Side-chain requirements of a nanobody interface with a helix-turn-helix protein

A surface that sets an aromatic ring among acidic and basic side chains poses a mixed chemical problem: a binder must cover the nonpolar atoms while leaving each charge access to water or a polar partner. The site considered here, on a helix-turn-helix domain-containing protein from Hyphomicrobiales, is of this kind, and the binder is a nanobody (VHH). All structures and binding effects described are model predictions, not experimental findings.

Target sequence: MKPVPMLPDEIIRIKEAAFRAGVCVRTIRRWNQVHAIGRQSGAGAPLQISAIALEMVMEGDIAALERLRLNDRMHPDVRRYIDRVGVPL

Starting nanobody sequence: QVQLQESGGGLVQPGGSLRLSCAASGSSISNYLVGWYRQAPGKQRELVAAIDSGGRTLYADSVKGRFTISRDNAKNTVYLQMNSLKPEDTAVYYCTAYDKAIRKYYWGQGTQVTVSS

In silico complex, binder last:
């Protein structure tokens, strides 16, 4: 399964993802295994997790997740998650 | 709607201390997950510290033991005490608050912290 595309300001590390979701790190690893919400840029690199995809997984919104995987960021079903997460300017 | 305003940034010498404040308005943030992020020029934004409504904290490894996040719910305010500051702590610091009920993040405009001799 192809990892979701992510912009730099949406990337979070696994401990942060676990903290945001209120789950353990093992659960975040399982969600990544099932949904490919993270990526690694090379061997030994830290796992980069999409904060956008994390919110979609927490809501069980697999349809929005698959739209994000296709980089359909302008679709309202995706934009509502992007708007919720926000990023510093 | 929640608005966040950071304050307390500035220029400080290495080894110095600063206390950042983040005043929230519009709604109480007592039940929110709140935190501080920072971004140096040309770098990705990174988590510095977060505290949830139950008082659990998370710190970046680079600041652990030097920085302390706290909240004063009566003042609707979040603090970041920064001790033993280093040049690599130089960044714009952003306050965030996350309303888990509607899954919405609120962000401040940022405050500049510069650590240099």
């Amino acid at each position: 399964m192809k990892p979701v595309p992510m912009l730099p300001d949406e990337i979070i590390r696994i401990k942060e993802a676990a903290f945001r979701a209120g789950v353990c790190v093992r659960t975040i690893r399982r969600w990544n295994q099932v949904h490919a919400i993270g990526r690694q840029s090379g061997a030994g690199a830290p796992l980069q997790i999409s904060a956008i995809a994390l919110e979609m997984v927490m809501e069980g919104d697999i349809a929005a997740l698959e739209r994000l995987r296709l980089n359909d960021r302008m679709h309202p079903d995706v934009r509502r998650y992007i708007d919720r997460v926000g990023v510093p300017l | 709607q929640v608005q966040l305003q950071e304050s307390g940034g500035g220029l400080v010498q290495p080894g110095g201390s600063l206390r950042l404040s983040c005043a929230a308005s519009g709604s109480s943030i007592s039940n929110y997950l709140v935190g501080w992020y920072r971004q140096a020029p040309g770098k990705q934004r990174e988590l510095v510290a977060a505290i949830d409504s139950g008082g659990r904290t998370l710190y970046a490894d680079s600041v652990k033991g030097r920085f302390t996040i706290s909240r004063d719910n009566a003042k609707n305010t979040v603090y970041l005490q920064m001790n033993s500051l280093k040049p690599e702590d130089t960044a714009v610091y952003y306050c965030t608050a996350y309303d888990k009920a509607i899954r919405k993040y609120y962000w401040g405009q940022g405050t500049q912290v510069t650590v240099s001799s």

Numbering runs sequentially along each chain and follows no antibody scheme. In the starting complex, binder L33 (CDR1), A50 and L58 (CDR2) gather around target F19. In CDR3, Y98 and R103 engage target E55, while Y105 lies against target R20 and V85. Framework residues Y37, L47 and W107 also meet the target. Each step introduces mutations into the working design, meaning the best nanobody up to that point.

1. I51L with D52G, both in CDR2, is predicted to be binding-neutral. Both positions only graze target F19, before and after mutation, so rearranging one aliphatic side chain and removing a carboxylate appears to alter little at the interface. The starting sequence remains the working design.

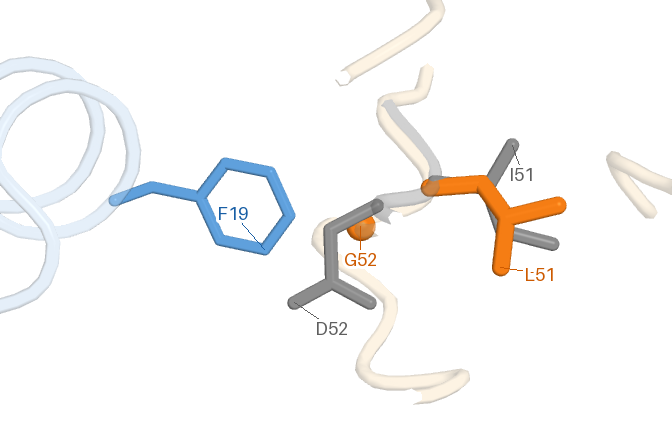
D52G and I51L near target F19, with old side chains in gray, new ones in orange and target residues in blue. Dashes in these pictures mark polar contacts in a single prediction; the description keeps to bonds found in a majority of the models.

2. I51L with K104Q strengthens predicted binding to the target. Position 51 stays marginal to target F19. In CDR3, K104 only brushes target D83 and R84, whereas Q104 rests against that arginine and hydrogen-bonds to its backbone. A neutral amide plausibly approaches an arginine more easily than a cationic lysine does, although K104Q is not tested alone. Both mutations are carried forward.

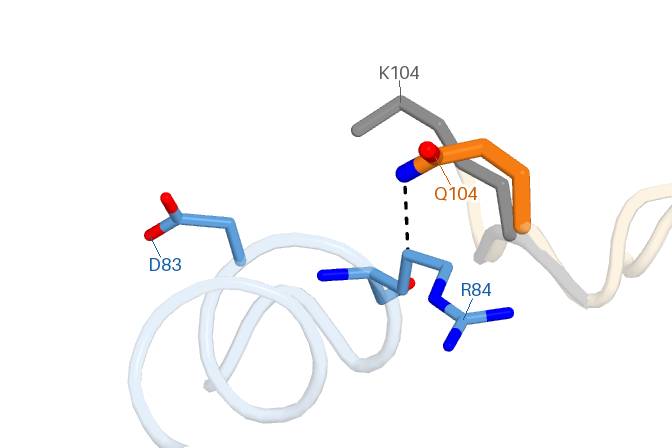
K104Q beside target D83 and R84.

3. For Y98N in CDR3, the computed binding outlook is positive. The tyrosine's hydrogen bond to target E55 disappears, and N98 finds no lasting partner on the target. Binder Y105 also loses its hydrogen bond to target R20. However, binder R103 now settles against target E55 and hydrogen-bonds to the backbone of target R20, and binder R56 meets target F19. Removing the ring may give R103 room to seat more fully. Y98N is retained.

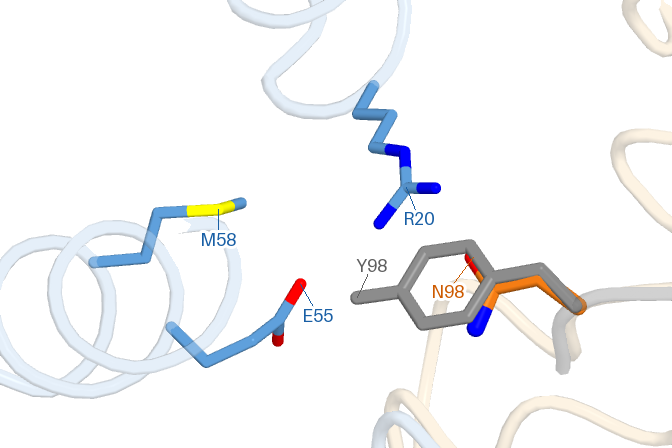
Y98N with target R20, E55 and M58.

4. After L33V and R103L, the binder is expected to show a large loss in affinity relative to the working design. The variant cannot be placed reliably on the target, so its contacts are unknown. Beforehand, L33 touches target F19, and R103 forms a salt bridge with target E55 while lying along target M58 and R84. Leucine can supply neither that charge nor the hydrogen bond to the target R20 backbone, and the shorter valine may add to the cost. Neither is kept.

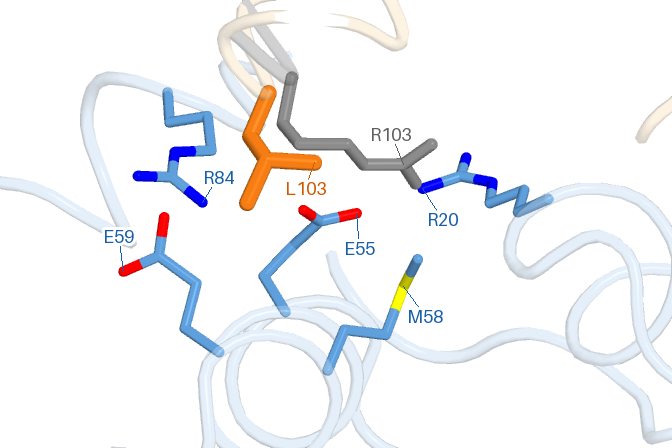
R103L, overlaid on the earlier design's pose, with target R20, E55, M58, E59 and R84.

5. Per the model, binding after A50L, D52S, T57W and I102T moves upward. CDR2 positions 50 and 52 contact target F19 both before and after, while position 57 stays at the fringe of that ring and CDR3 position 102 at the fringe of target R84. Framework R45 comes near the like charge of target R20. These contacts do not explain the gain, though a larger nonpolar residue at 50 and an uncharged one at 52 may suit the ring. All four mutations enter the working design, with none singled out.

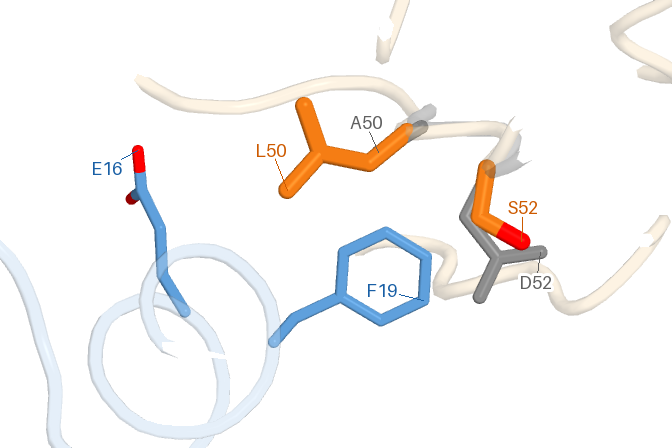
A50L and D52S near target E16 and F19.

6. Y105D in CDR3 is a large predicted loss for binding. Y105 lies against target R20, R84 and V85. Aspartate keeps the valine contact and the main-chain hydrogen bond with target R84, and even forms a salt bridge with target R20, but it no longer covers the two arginines. Binder Y37 loses its hydrogen bond to target R20, and binder R45 leaves target P88. The ring's broad surface appears to be worth more than the new ion pair, and Y105 stays.

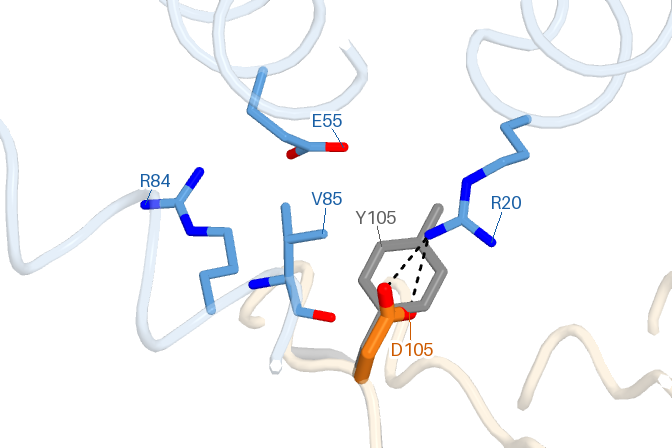
Y105D among target R20, E55, R84 and V85.

7. S52V with T102W greatly weakens modelled binding to the target. In the working design, S52 touches target F19 and T102 only skims target R84. No dependable bound arrangement emerges for the variant, so contacts cannot account for the result. Crowding by the branched valine or the bulky indole is one possibility. The pair is discarded.

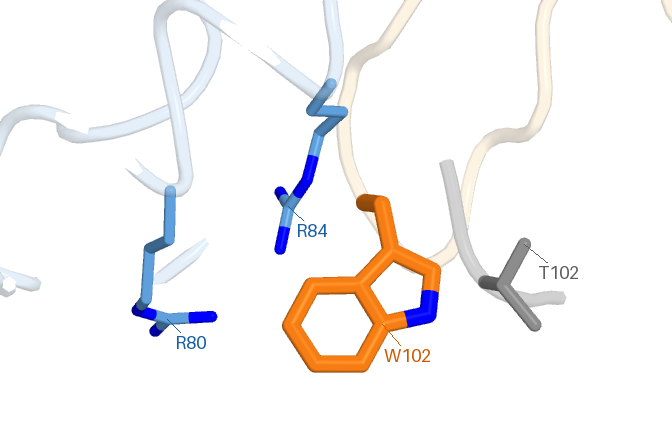
T102W, superimposed on the earlier design's pose, with target R80 and R84.

8. For L58R in CDR2, the predicted binding outlook is negative. L58 sits against target K15 and F19. Arginine preserves both contacts but brings a positive charge close to that of the lysine. Repulsion is a reasonable explanation, even though binder R45 moves away from the like charge of target R20. Leucine is retained.

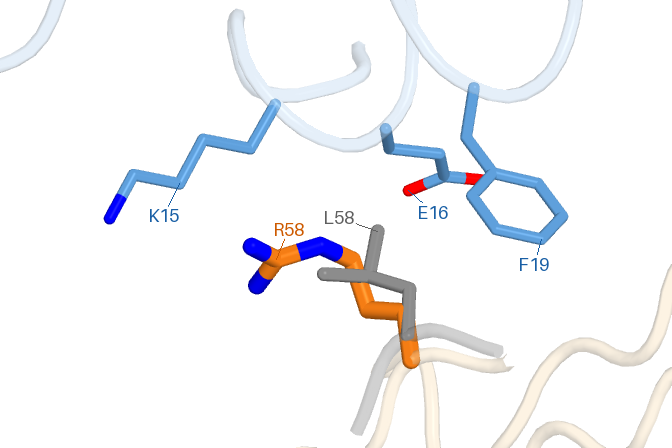
L58R with target K15, E16 and F19.

9. After L50A, W57T, L58N and Y105W, the binder is predicted to fall far below the working design in affinity. The CDR2 positions keep their target neighbours but offer them less nonpolar surface. W105 preserves the tyrosine's contacts and adds a hydrogen bond to target E55. Elsewhere, binder K64 approaches the like-charged target K15, and binder W107 trades contact with target V87 for a hydrogen bond to the target G86 backbone. Thinner coverage of target F19 or a shift caused by the indole could be responsible. None of the mutations is kept.

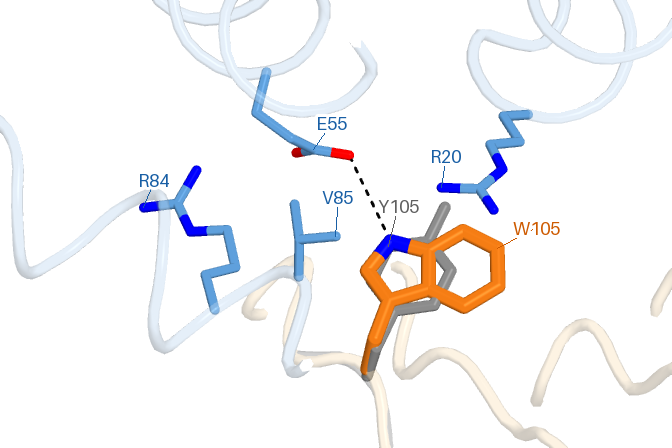
Y105W among target R20, E55, R84 and V85.

10. Modelled binding after L58P moves downward relative to the working design. Proline makes no persistent contact with the target, whereas leucine reaches target K15 and F19. The lost packing probably matters, and proline may also strain the local backbone. L58 stays.

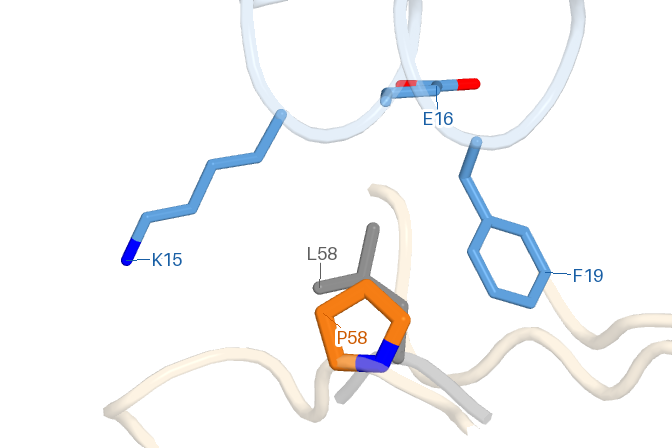
L58P with target K15, E16 and F19.

11. R56L with R103Y is a large computed loss for binding. L56 in CDR2 still touches target F19. Y103 remains against target M58 and R84 but lacks the salt bridge to target E55 and the hydrogen bond to the target R20 backbone, which binder K100 takes up. Binder Q104 also loses its bond to target D83, and binder W107 its contact with target V87. The result suggests that packing alone is insufficient at 103, although R56L may contribute. Both are dropped.

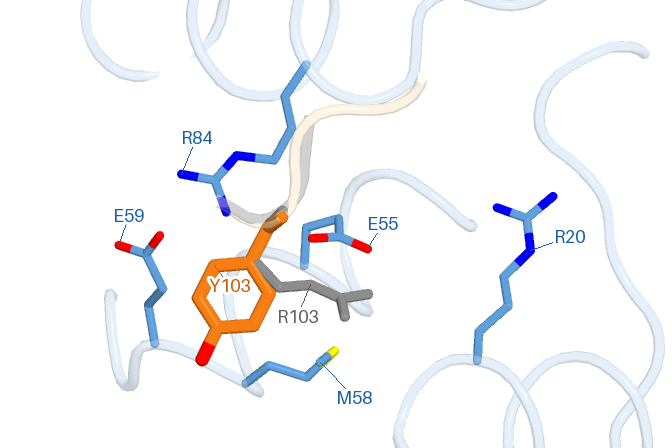
R103Y with target R20, E55, M58, E59 and R84.

12. L33I with R103K is predicted to weaken binding to the target. I33 maintains the contact with target F19. K103 conserves the positive charge yet touches only target R84, giving up target R20, E55 and M58. The flat guanidinium of arginine can probably span partners that a single ammonium group cannot, though an effect of L33I is not excluded. The working design is unchanged.

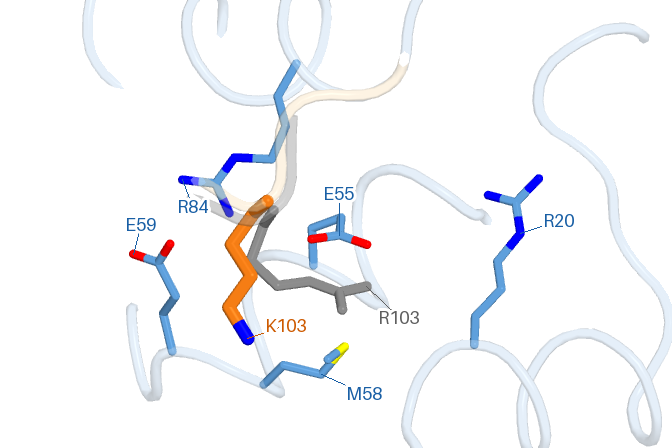
R103K with target R20, E55, M58, E59 and R84.

13. For L58N with R103K, the modelled binding outlook is strongly negative. K103 again retains only target R84, and N58 keeps target F19 but releases target K15. Binder L33 gains contact with target R20, while binder W107 leaves target V87. The loss exceeds that of step 12, consistent with a polar residue at 58 adding its own penalty. Neither mutation is carried forward.

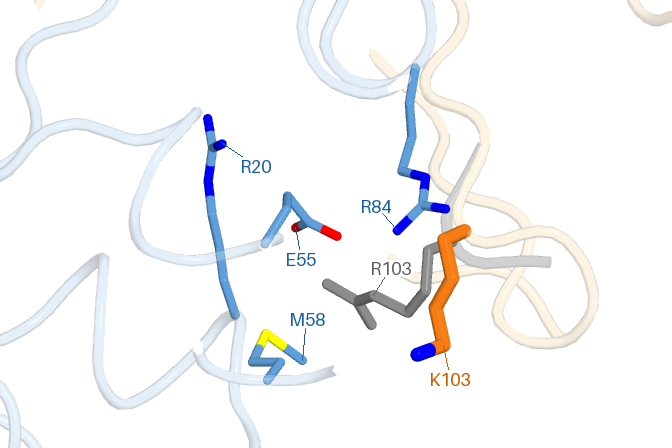
R103K beside target R20, E55, M58 and R84.

14. After Y105R, the binder is expected to lose affinity relative to the working design. The main-chain hydrogen bond with target R84 and the contact with target V85 survive, but packing against the target arginines is lost and a positive charge now lies near target R20. Because aspartate fares even worse here, the missing ring is a likelier common cause than charge alone. Tyrosine is retained.

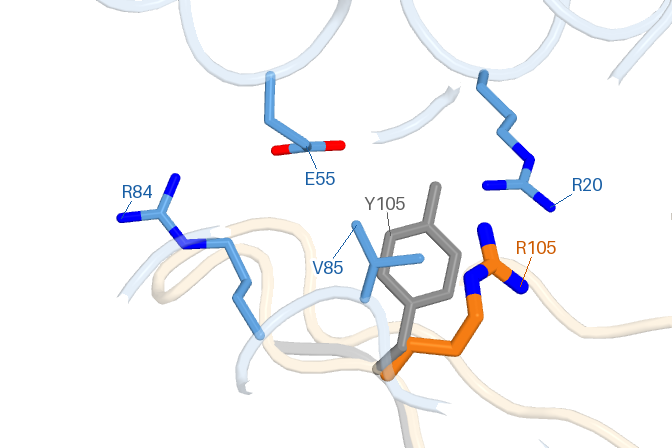
Y105R among target R20, E55, R84 and V85.

15. Per the model, binding after L50F, W57Y, R103M and Y105N moves sharply downward. The variant's position on the target is too uncertain for contacts to be assigned. Methionine cannot reproduce the salt bridge to target E55, asparagine lacks the ring that covers target R20, R84 and V85, and phenylalanine adds bulk beside target F19. Any of these might contribute, and the whole set is rejected.

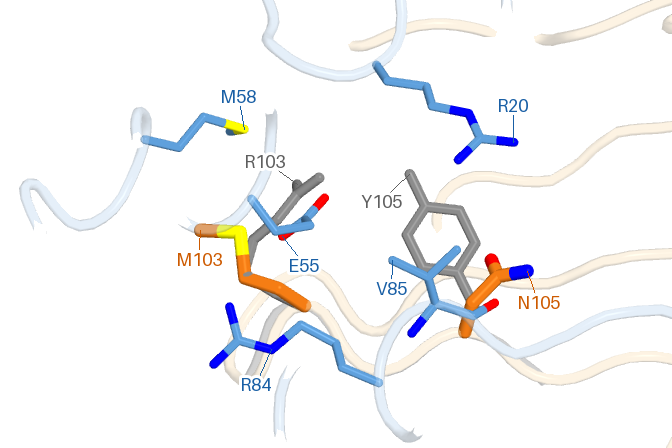
R103M and Y105N, overlaid on the earlier design's pose, with target R20, E55, M58, R84 and V85.

16. L50A with Q104K, which restores the starting residues at both positions, is a predicted loss for binding. A50 still touches target F19, but binder S52 no longer does. Q104 hydrogen-bonds to the backbone of target D83 and R84 and leans on the latter, whereas K104 keeps only the bond to the aspartate backbone. Binder Y105 also stops packing against target R84. This agrees with steps 2 and 5 without separating the two positions, and L50 and Q104 remain.

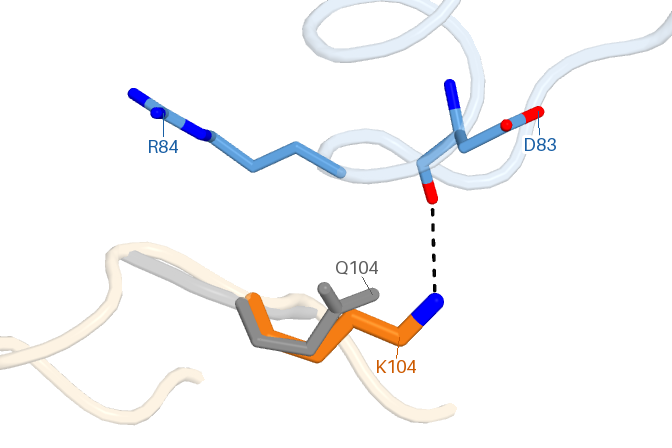
Q104K beside target D83 and R84.

17. R56I with Q104Y weakens computed binding to the target. I56 preserves the contact with target F19. Y104 rests on target R84 but forms neither of the glutamine's hydrogen bonds, while binder Y105 and W107 lose packing against target R84 and V87, respectively. The amide may help hold this stretch of the nanobody in register, although R56I could share the blame. Neither is adopted.

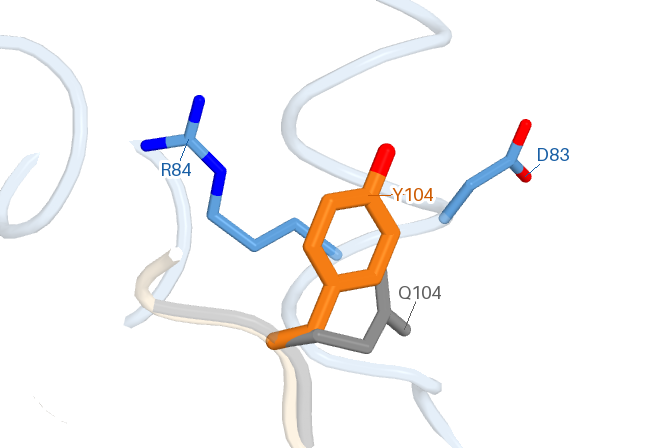
Q104Y beside target D83 and R84.

18. For W57K with R103W, the predicted binding outlook is strongly negative. Position 57 remains peripheral to target F19. W103 lies against target M58, E59 and R84 but forfeits the arginine's polar bonds, and binder K100 bonds to the target R20 backbone instead. Binder Q104 and W107 also lose contacts. As in step 11, aromatic bulk seems a poor substitute for pairing with target E55, though the mutation is not isolated. The working design stands.

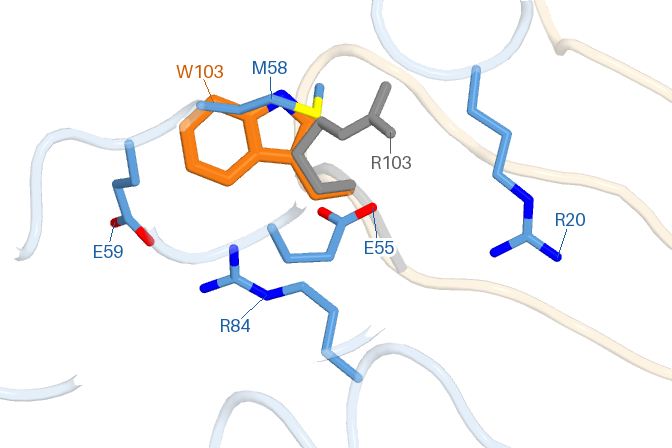
R103W with target R20, E55, M58, E59 and R84.

19. After L50M, the binder is expected to show roughly the same affinity as the working design. Methionine meets target F19 as leucine does, suggesting that either medium-sized nonpolar side chain can fill this space. L50 is kept.

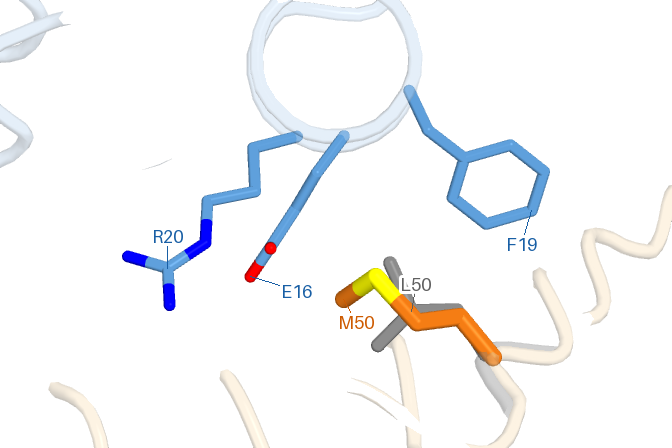
L50M near target E16, F19 and R20.

The best design overall is the one from step 5, carrying A50L, I51L, D52S, T57W, Y98N, I102T and K104Q. It is predicted to bind far better than the starting nanobody, and its interface is modelled with confidence.

Final nanobody sequence: QVQLQESGGGLVQPGGSLRLSCAASGSSISNYLVGWYRQAPGKQRELVALLSSGGRWLYADSVKGRFTISRDNAKNTVYLQMNSLKPEDTAVYYCTANDKATRQYYWGQGTQVTVSS

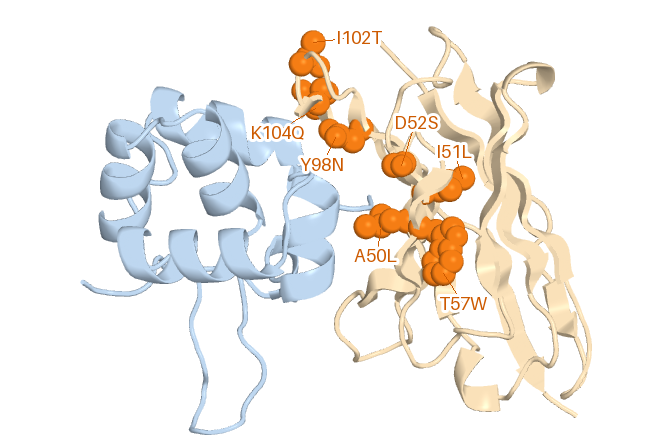
The whole final complex, with the target in pale blue, the binder in pale orange and side chains that differ from the start as orange spheres.

The predictions favor a binder that surrounds target F19 with nonpolar surface. Binder L33, L50, S52, R56 and L58 line this ring. Leucine and methionine serve about equally at 50, while position 58, which also meets target K15, does better with leucine than with arginine or proline. The framework extends the interface, with Y37 and L47 at target E16 and W107 along target V85 to P88, although these positions are never varied.

In CDR3, the predictions favor arginine at 103 to link target E55 with the backbone of target R20. Every variant that replaces it fares worse, even with lysine, though each carries other mutations too. Asparagine is preferred to tyrosine at 98, glutamine appears to suit 104 by bonding to the backbone of target D83 and R84, and tyrosine at 105 covers target R20, R84 and V85. The changes to avoid are a charge of either sign at 105, a positive charge beside target K15, and any exchange of the polar bonds at 103 or 104 for packing alone.